# Shaping a minibinder against a HIT family protein

The surface covered by this binder lies on a HIT family protein from Methanomicrobiales, where an exposed strand edge and a short polar loop run alongside a helix. Hydrophobic side chains fill the space between strand and helix, and charged ones line the rim. The starting binder was an 81-residue miniprotein.

Target sequence: MTELTCPFCFPDKNDIIFQNSLWYARWDAFPATPGHLLVIPFRHCPDIFSTTPEEQAALPEMLFSTRALLEERFTPAGYNIVINTGAAADQRVMHCHVHLIPRYNEESKNPPGGIRGFVMERP

Starting binder: MRTQRMTAFDLPVVVEIDEEKNSAKVRIESEDGKVLAEGSAKFKDDGSAIARLEADGRKYAVVVRKNALMPVLANEDKDLQ

Predicted starting complex, target first:
């Protein structure tokens, strides 16, 4: 029942931009910067600490590979990788997800307040 | 030569890595084993190779890293916005 209401458990195939066997990526619905991705395990689990060893091994592979394509498309100057874990850390969807957020030298493309400003404004 | 396999968008994706040539060959197969698309790419200095394929009018990029367990598939028809 709870998994049926989870926005990440049954992704629309048209929203899956990248995937391996254990994780998929989609654009954030309210991106902090151009190219902001969410990296999400297919299996419903509440947070990064609830992932299996196989999921843990597959996550860096997703991050490195999706970065290679983001580099081609957006040419970012750097990245934030953010995992909000628990409601006190502003996790709002209790299905594990990893933010991959490109950052740019042009100030207008970055939110104010650095990582703290992003965390307080987004899921 | 090493092989990585996964299923993405319900299709088998097979990668064959040739370490002597520093390259990857990639194919997407149908459920019954027919090759729907194939391509190849050389590994870059960052250890990745990106092979671009087209199957059934759809454009894909397959990202391969030499020591990864599996590749990553991107559907490039979905515009990177």
């Amino acid at each position: 029942m709870t998994e049926l209401t989870c926005p990440f458990c049954f992704p629309d195939k048209n929203d899956i931009i990248f995937q391996n066997s254990l994780w998929y990526a989609r654009w954030d619905a309210f991106p902090a910067t151009p190219g902001h991705l969410l990296v999400i395990p297919f299996r419903h689990c509440p947070d990064i600490f609830s992932t299996t060893p196989e999921e843990q091994a597959a996550l860096p592979e997703m991050l490195f590979s999706t970065r290679a394509l983001l580099e081609e498309r957006f040419t970012p100057a750097g990245y934030n990788i953010v995992i909000n874990t628990g409601a006190a850390a502003d996790q709002r969807v209790m299905h594990c997800h990893v933010h991959l957020i490109p950052r740019y030298n042009e100030e207008s493309k970055n939110p104010p307040g650095g990582i703290r400003g992003f965390v307080m404004e987004r899921p | 030569m090493r092989t990585q396999r996964m299923t993405a968008f319900d299709l088998p994706v097979v990668v064959e890595i040739d370490e002597e040539k520093n390259s990857a060959k990639v194919r997407i197969e149908s459920e019954d084993g027919k090759v729907l698309a194939e391509g190849s790419a050389k590994f870059k200095d960052d250890g990745s190779a990106i092979a671009r394929l087209e199957a059934d009018g759809r454009k894909y990029a397959v990202v391969v890293r030499k020591n990864a367990l599996m590749p990553v598939l991107a559907n490039e028809d979905k515009d990177l916005q």

All structures and binding outcomes described here were computed, not measured. In each trial, a script applied one or two changes to the current lead, meaning the best design up to that point.

## The loops and the C-terminal tail

Trial 1 combined A8H and P71S in two binder loops. Ala8 had rested against target Gln19, while Pro71 only grazed target Gln19 and Asn20. Versus the starting design, the variant was predicted to be the weaker binder, and it was dropped. No reliable bound arrangement emerged, so contacts could not explain the result. A bulkier residue beside Gln19 or the loss of proline's stiffness might have been responsible.

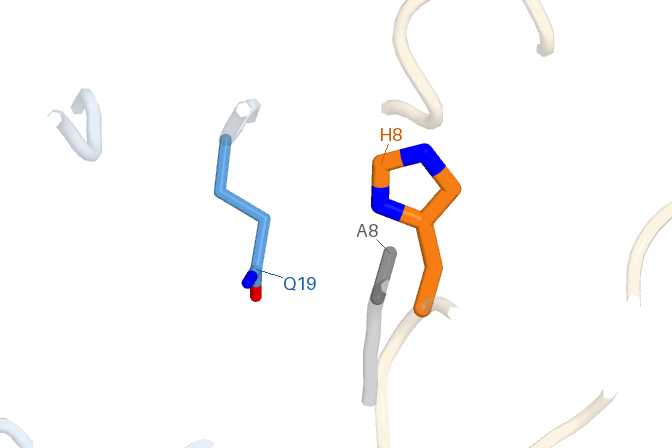
The A8H change beside target Gln19, with the old side chain in gray, the new one in orange and target residues in blue. Each close-up shows one of several predicted models, with close polar atoms joined by dashes; the text counts only contacts that most of the models share.

Trial 2 paired E76M with L80M in the binder's tail. Glu76 had only brushed target Leu69. Leu80 had lain against target Phe18, Trp27, Arg73 and Phe74, with a hydrogen bond from its backbone to Arg73. Predicted engagement of the target persisted essentially unchanged, and neither change was kept. Met76 found no lasting partner, and Met80 just reached Arg73. Giving up the leucine's packing at no evident cost suggested that this part of the tail contributed little.

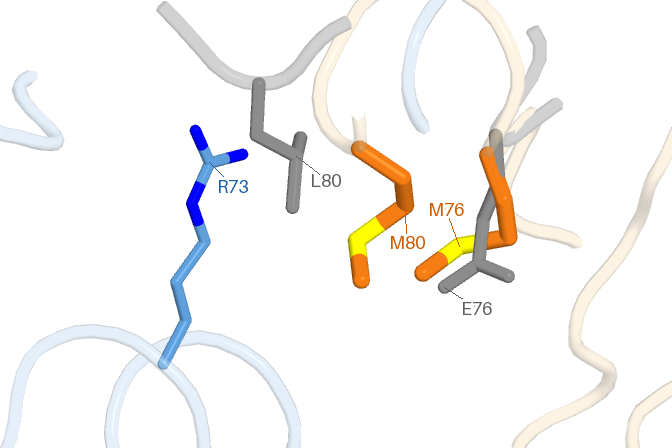
L80M and E76M with target Arg73, the old binder laid onto the new pose.

Trial 3 made L80F alone, replacing the same leucine on the target's aromatic patch. In terms of computed binding, it was neither a clear gain nor a clear loss, so leucine stayed. Phe80 still touched target Phe18, Trp27 and Arg73 and kept the backbone hydrogen bond. The site apparently accepted several hydrophobic shapes without rewarding a ring.

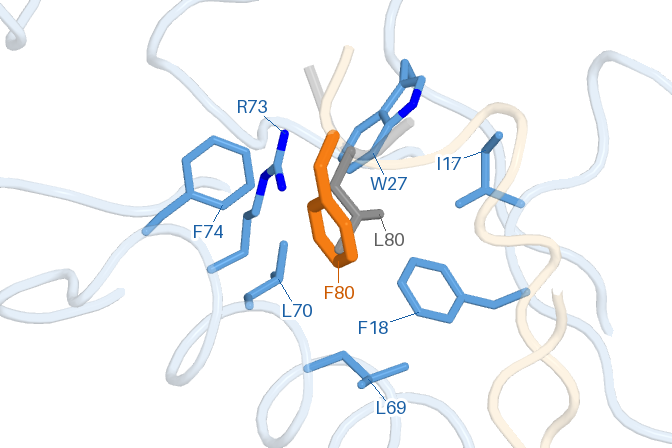
L80F among target Ile17, Phe18, Trp27, Leu69, Leu70, Arg73 and Phe74.

## Around the target's helix and polar loop

Trial 4 introduced A68G in the loop before the binder's seventh strand, where Ala68 had leaned on Glu61 of the target helix. Versus the current lead, the variant was predicted to be a far stronger binder, and it took over as lead. Gly68 itself hardly met Glu61, but binder Arg65 gained a salt bridge to that glutamate, and binder Met70 settled against target Ala58 and Glu61. Binder Leu80 lost its hydrogen bond to target Arg73. Glycine has no side chain and allows backbone angles that alanine disfavors, so it probably let the loop bring its neighbors into better positions.

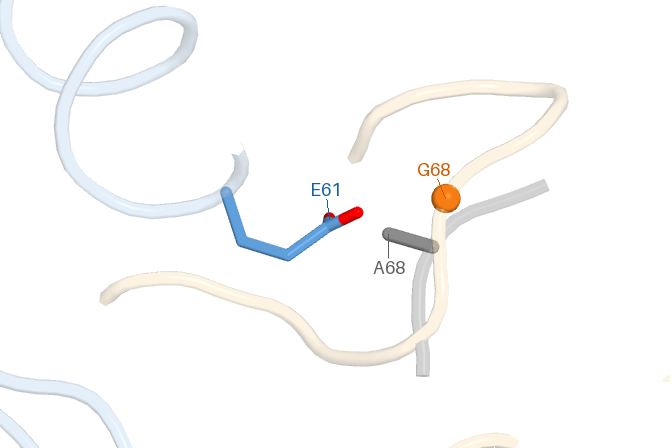
A68G next to target Glu61.

Trial 5 brought together M70E and K78P. The binder's Met70 had contacted target Asn20, Ala58 and Glu61, and Lys78 in the tail had touched target Asn14. Modelled engagement intensified, and both changes were carried forward. Glu70 lay against the target's polar loop, hydrogen bonding to Asn20 and to both the side chain and backbone of Ser21, while Pro78 made no steady contact. A carboxylate suits such a cluster of hydrogen bond donors, although the proline could also have helped by stiffening the tail.

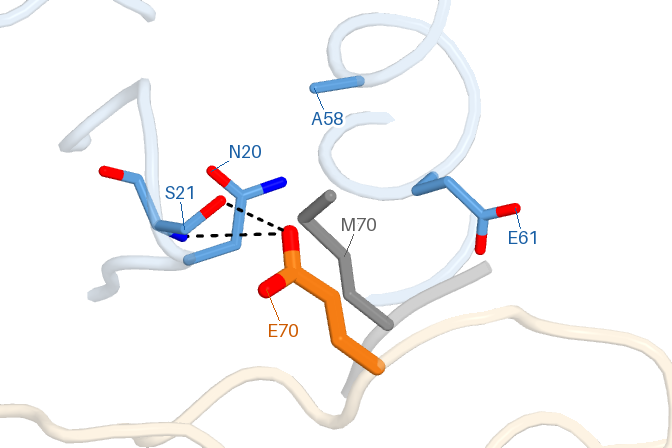
M70E with target Asn20, Ser21, Ala58 and Glu61.

Trial 6 tested D46N and E76P at binder loop positions that had only skimmed target Arg67 and Leu69, respectively. In terms of predicted binding, the pair was a step backward and was discarded. Asn46 remained marginally in touch with Arg67, and Pro76 had no stable partner. Binder Asn75 gained hydrogen bonds to the backbone of target Lys13 and Ile16 and contact with Ile17, but binder Ala61 left target Leu69. Removing a negative charge near an arginine, or constraining the backbone just after the seventh strand, may have outweighed the new bonds.

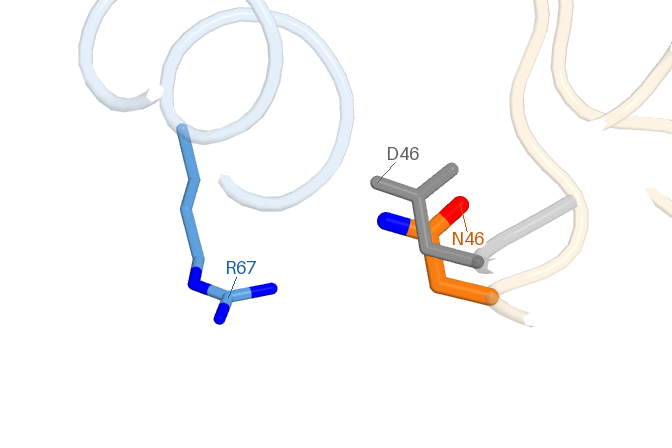
D46N near target Arg67.

Trial 7 combined I50P and E70Q. Ile50, in the binder's fifth strand, had covered target Ala68 and Leu69, while Glu70 had bonded to target Asn20 and Ser21. Versus the current lead, the variant was expected to bind far more weakly, and it was rejected. It could not be placed on the target with confidence. Proline lacks the backbone NH used in sheet pairing, making damage to the strand plausible, but the loss of charge at position 70 was not tested separately here.

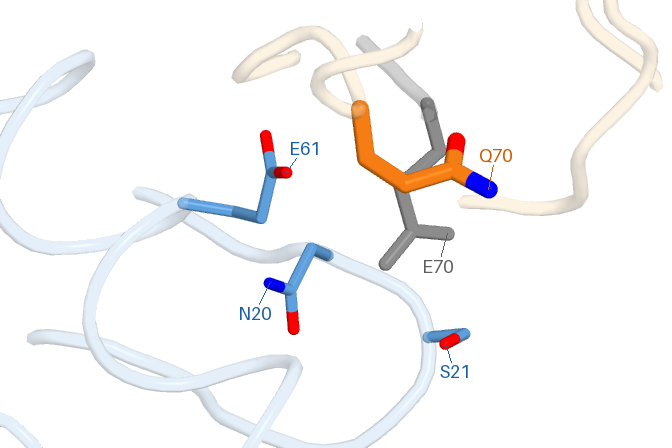
E70Q with target Asn20, Ser21 and Glu61, the variant laid onto the earlier design's pose.

## The paired strands

Trial 8 made A74L in the binder's seventh strand, which paired with the target's strand edge. Ala74 had sat against target Phe18. Predicted engagement waned sharply, so alanine was retained. The variant had no dependable bound pose. Backbone hydrogen bonds fix the spacing between paired strands, and the likely problem was that a space suited to a methyl group could not take leucine.

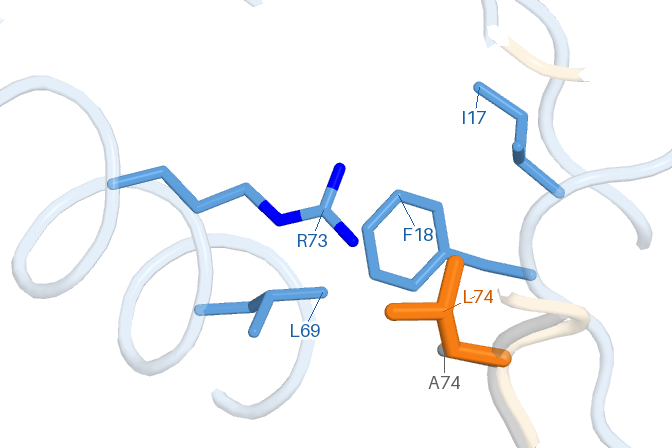
A74L surrounded by target Ile17, Phe18, Leu69 and Arg73.

Trial 9 joined L69K with N75L. The binder's Leu69 had lightly touched target Glu61 from its loop, and Asn75 had paired backbone to backbone with target Ile17. In terms of computed binding, this was a large step backward, and the lead stood. Leu75 preserved the strand pairing, while Lys69 lay against Glu61 and hydrogen bonded to it through its own backbone. These reasonable-looking contacts did not explain the loss.

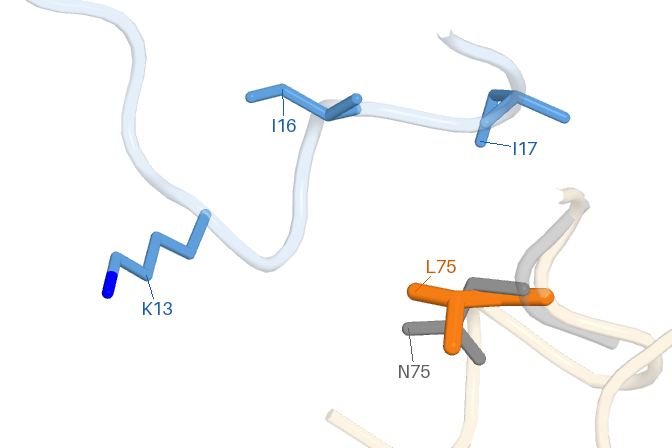
N75L beside target Lys13, Ile16 and Ile17.

## The binder's sheet and its flanking loops

Trial 10 placed S48I in the binder's fifth strand, where Ser48 had scarcely reached target Ala68. Versus the current lead, the variant was predicted to be the stronger binder, and it was adopted. Ile48 now pressed on Ala68, a contact that binder Ile50 gave up. Isoleucine favors strands and offers a larger nonpolar surface than serine, so it probably both supported the sheet and covered the helix better.

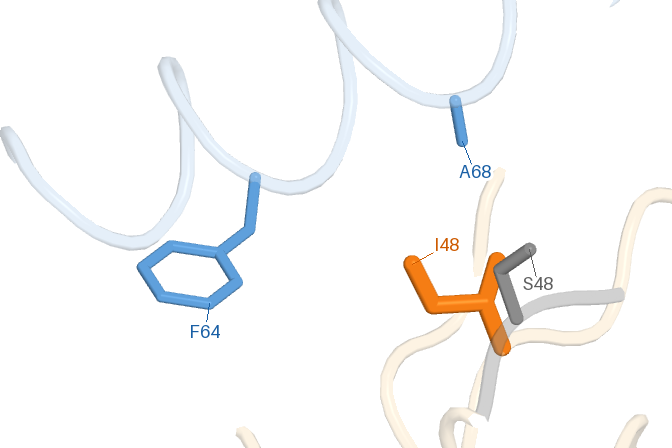
S48I facing target Phe64 and Ala68.

Trial 11 changed adjacent binder loop residues with E70H and P71F. Glu70 had touched target Asn20 and hydrogen bonded to Ser21, and Pro71 had grazed target Gln19 and Asn20. Modelled engagement waned greatly, and neither change survived. His70 contacted target Asn20, Ala58 and Glu61 and still bonded to the Ser21 side chain, but no longer to its backbone. Phe71 remained peripheral. Binder Met6 reached target Ser21 and binder Leu80 bonded to target Trp27, whereas binder Ala61 and Val72 lost their respective contacts with target Leu69 and Phe18. The altered loop may have loosened the central hydrophobic packing.

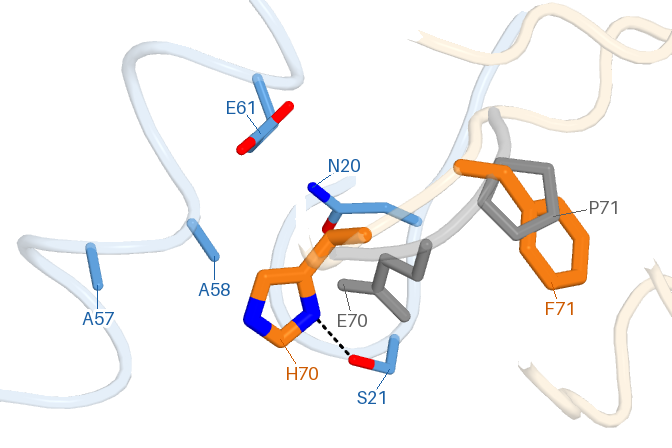
E70H and P71F with target Asn20, Ser21, Ala57, Ala58 and Glu61.

Trial 12 combined F9L and V63L. Phe9, in a binder loop, had lain on target Ile16 and Gln19, and Val63, in the sixth strand, had met target Ser65 and Leu69. In terms of predicted binding, the pair was a major setback and was not kept. No trustworthy complex was obtained. Leucine may have been too long for the space between sheet and helix, although the two changes could not be separated.

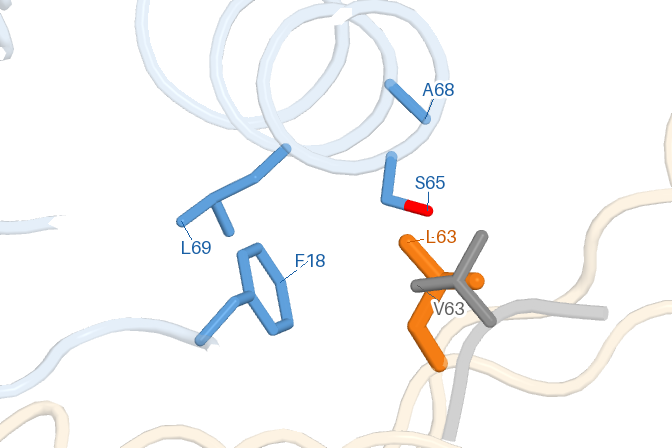
V63L opposite target Phe18, Ser65, Ala68 and Leu69.

Trial 13 paired T3V with F9P. Thr3, in the binder's first strand, had made no steady target contact, while Phe9 had covered target Ile16 and Gln19. Versus the current lead, the variant was expected to bind more strongly, and both changes were kept. Neither new residue held on to the target, and binder Ala8 left target Gln19. Instead, binder Met6 met Gln19, and binder Thr7 hydrogen bonded to target Ser21 through both backbone and side chain. The benefit therefore seemed indirect, perhaps from proline reshaping the loop, valine steadying the strand, or both.

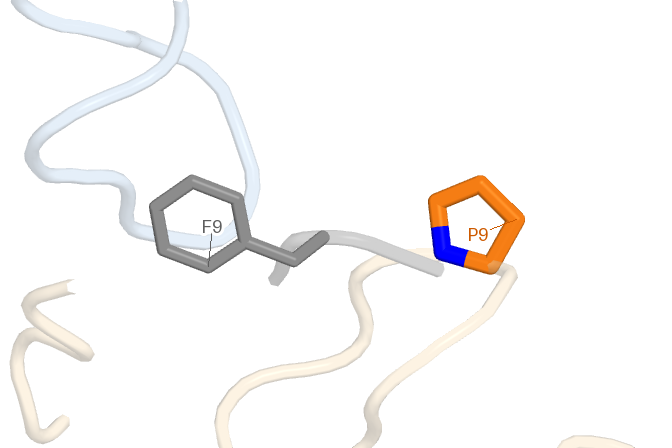
F9P with the old binder laid onto the new pose and no target residue near enough to draw.

## The seventh strand and the loop leading into it

Trial 14 tested L69A with A74I. The binder's Leu69 had rested on target Ala57 and Glu61, its backbone bonding to the latter, and Ala74 had faced target Phe18. Computed engagement fell steeply, leaving the lead in place. No convincing pose was found. Crowding at position 74 would agree with the A74L result, though trimming Leu69 could also have removed useful packing.

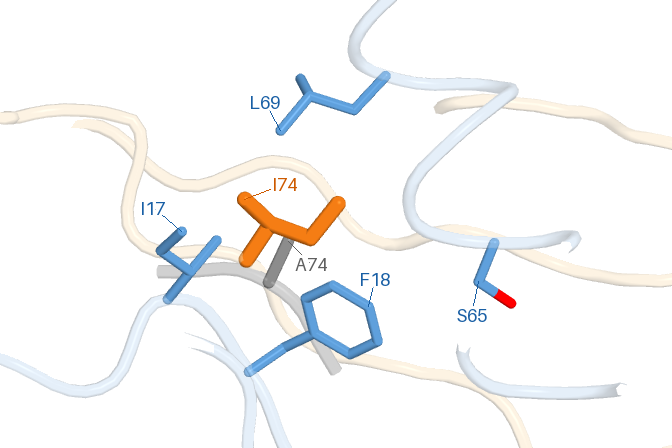
A74I among target Ile17, Phe18, Ser65 and Leu69.

Trial 15 combined E70V and V72M. Binder Glu70 had engaged target Asn20 and Ser21, and Val72, in the seventh strand, had nestled among target Phe18, Met62 and Ser65. In terms of predicted binding, this was a long step backward, and the variant was set aside. Its position on the target was uncertain. Valine's side chain cannot hydrogen bond, and methionine may have overfilled the space at position 72, so either change could have done the damage.

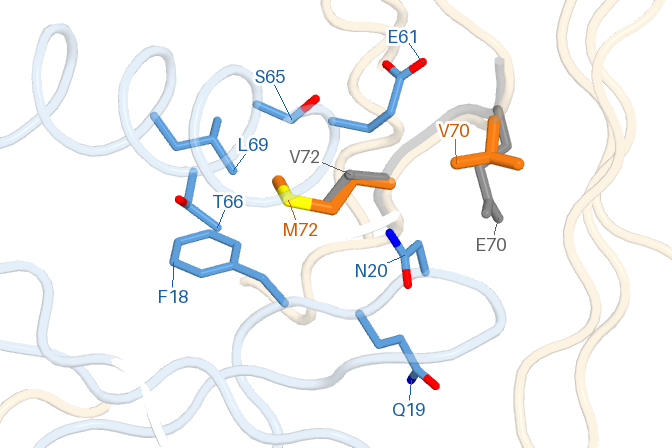
V72M and E70V with target Phe18, Gln19, Asn20, Glu61, Ser65, Thr66 and Leu69.

Trial 16 made E70K alone, replacing the binder glutamate that had touched target Asn20 and bonded to the side chain and backbone of Ser21. Versus the current lead, the variant was predicted to be a much weaker binder, so glutamate stayed. There was no reliable pose to inspect. Lysine's charged amine cannot accept a hydrogen bond from a backbone NH, so it probably could not replace the carboxylate. That reading also fitted the glutamine, histidine and valine variants, though each had carried a second change.

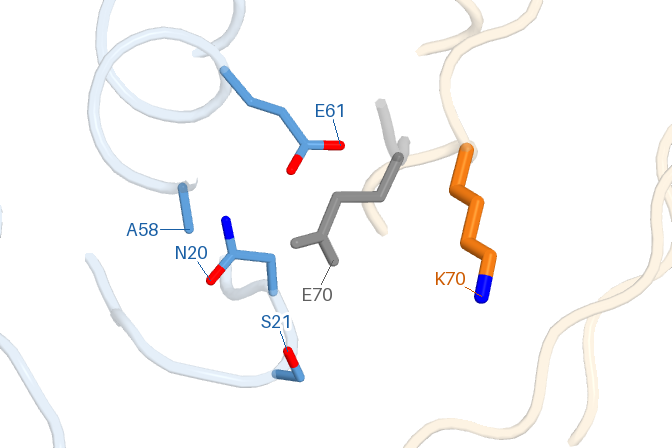
E70K near target Asn20, Ser21, Ala58 and Glu61.

## The interface as a whole

The best design came from trial 13 and carried T3V, F9P, S48I, A68G, M70E and K78P. It was predicted to bind far better than the starting design, with a confidently modelled interface.

Final binder: MRVQRMTAPDLPVVVEIDEEKNSAKVRIESEDGKVLAEGSAKFKDDGIAIARLEADGRKYAVVVRKNGLEPVLANEDPDLQ

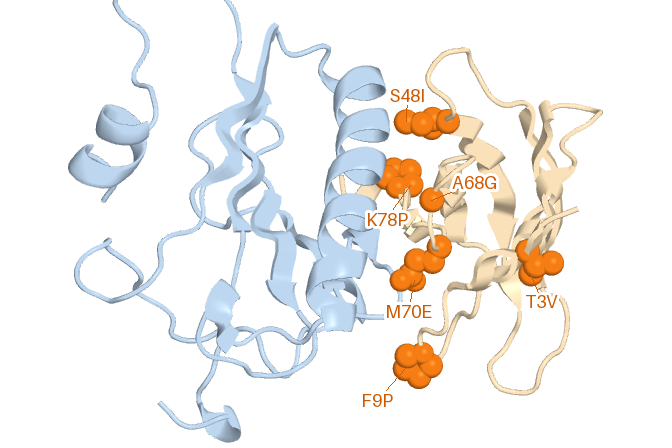
The whole final complex, with the target in pale blue, the binder in pale orange and side chains that differ from the start as orange spheres.

The predictions favored a binder strand paired with the target's edge, joining the backbones of binder Leu73 and Asn75 to target Gln19 and Ile17. Compact hydrophobic side chains lay alongside, with binder Val72 and Ala74 on target Phe18, and binder Ile48, Ile50 and Val63 on the helix around target Ser65, Ala68 and Leu69. At the rim, binder Asp10, Arg52 and Arg65 formed salt bridges with target Lys13, Glu72 and Glu61, respectively.

In the binder's loops, the predictions favored glycine at 68 and glutamate at 70, with Glu70 and Thr7 hydrogen bonding to target Ser21, while position 80 tolerated different hydrophobic residues. The clearest things to avoid were extra bulk at 74 and lysine at 70. On the less certain evidence of paired changes, the predictions also disfavored proline at strand position 50 and longer side chains at 63 and 72.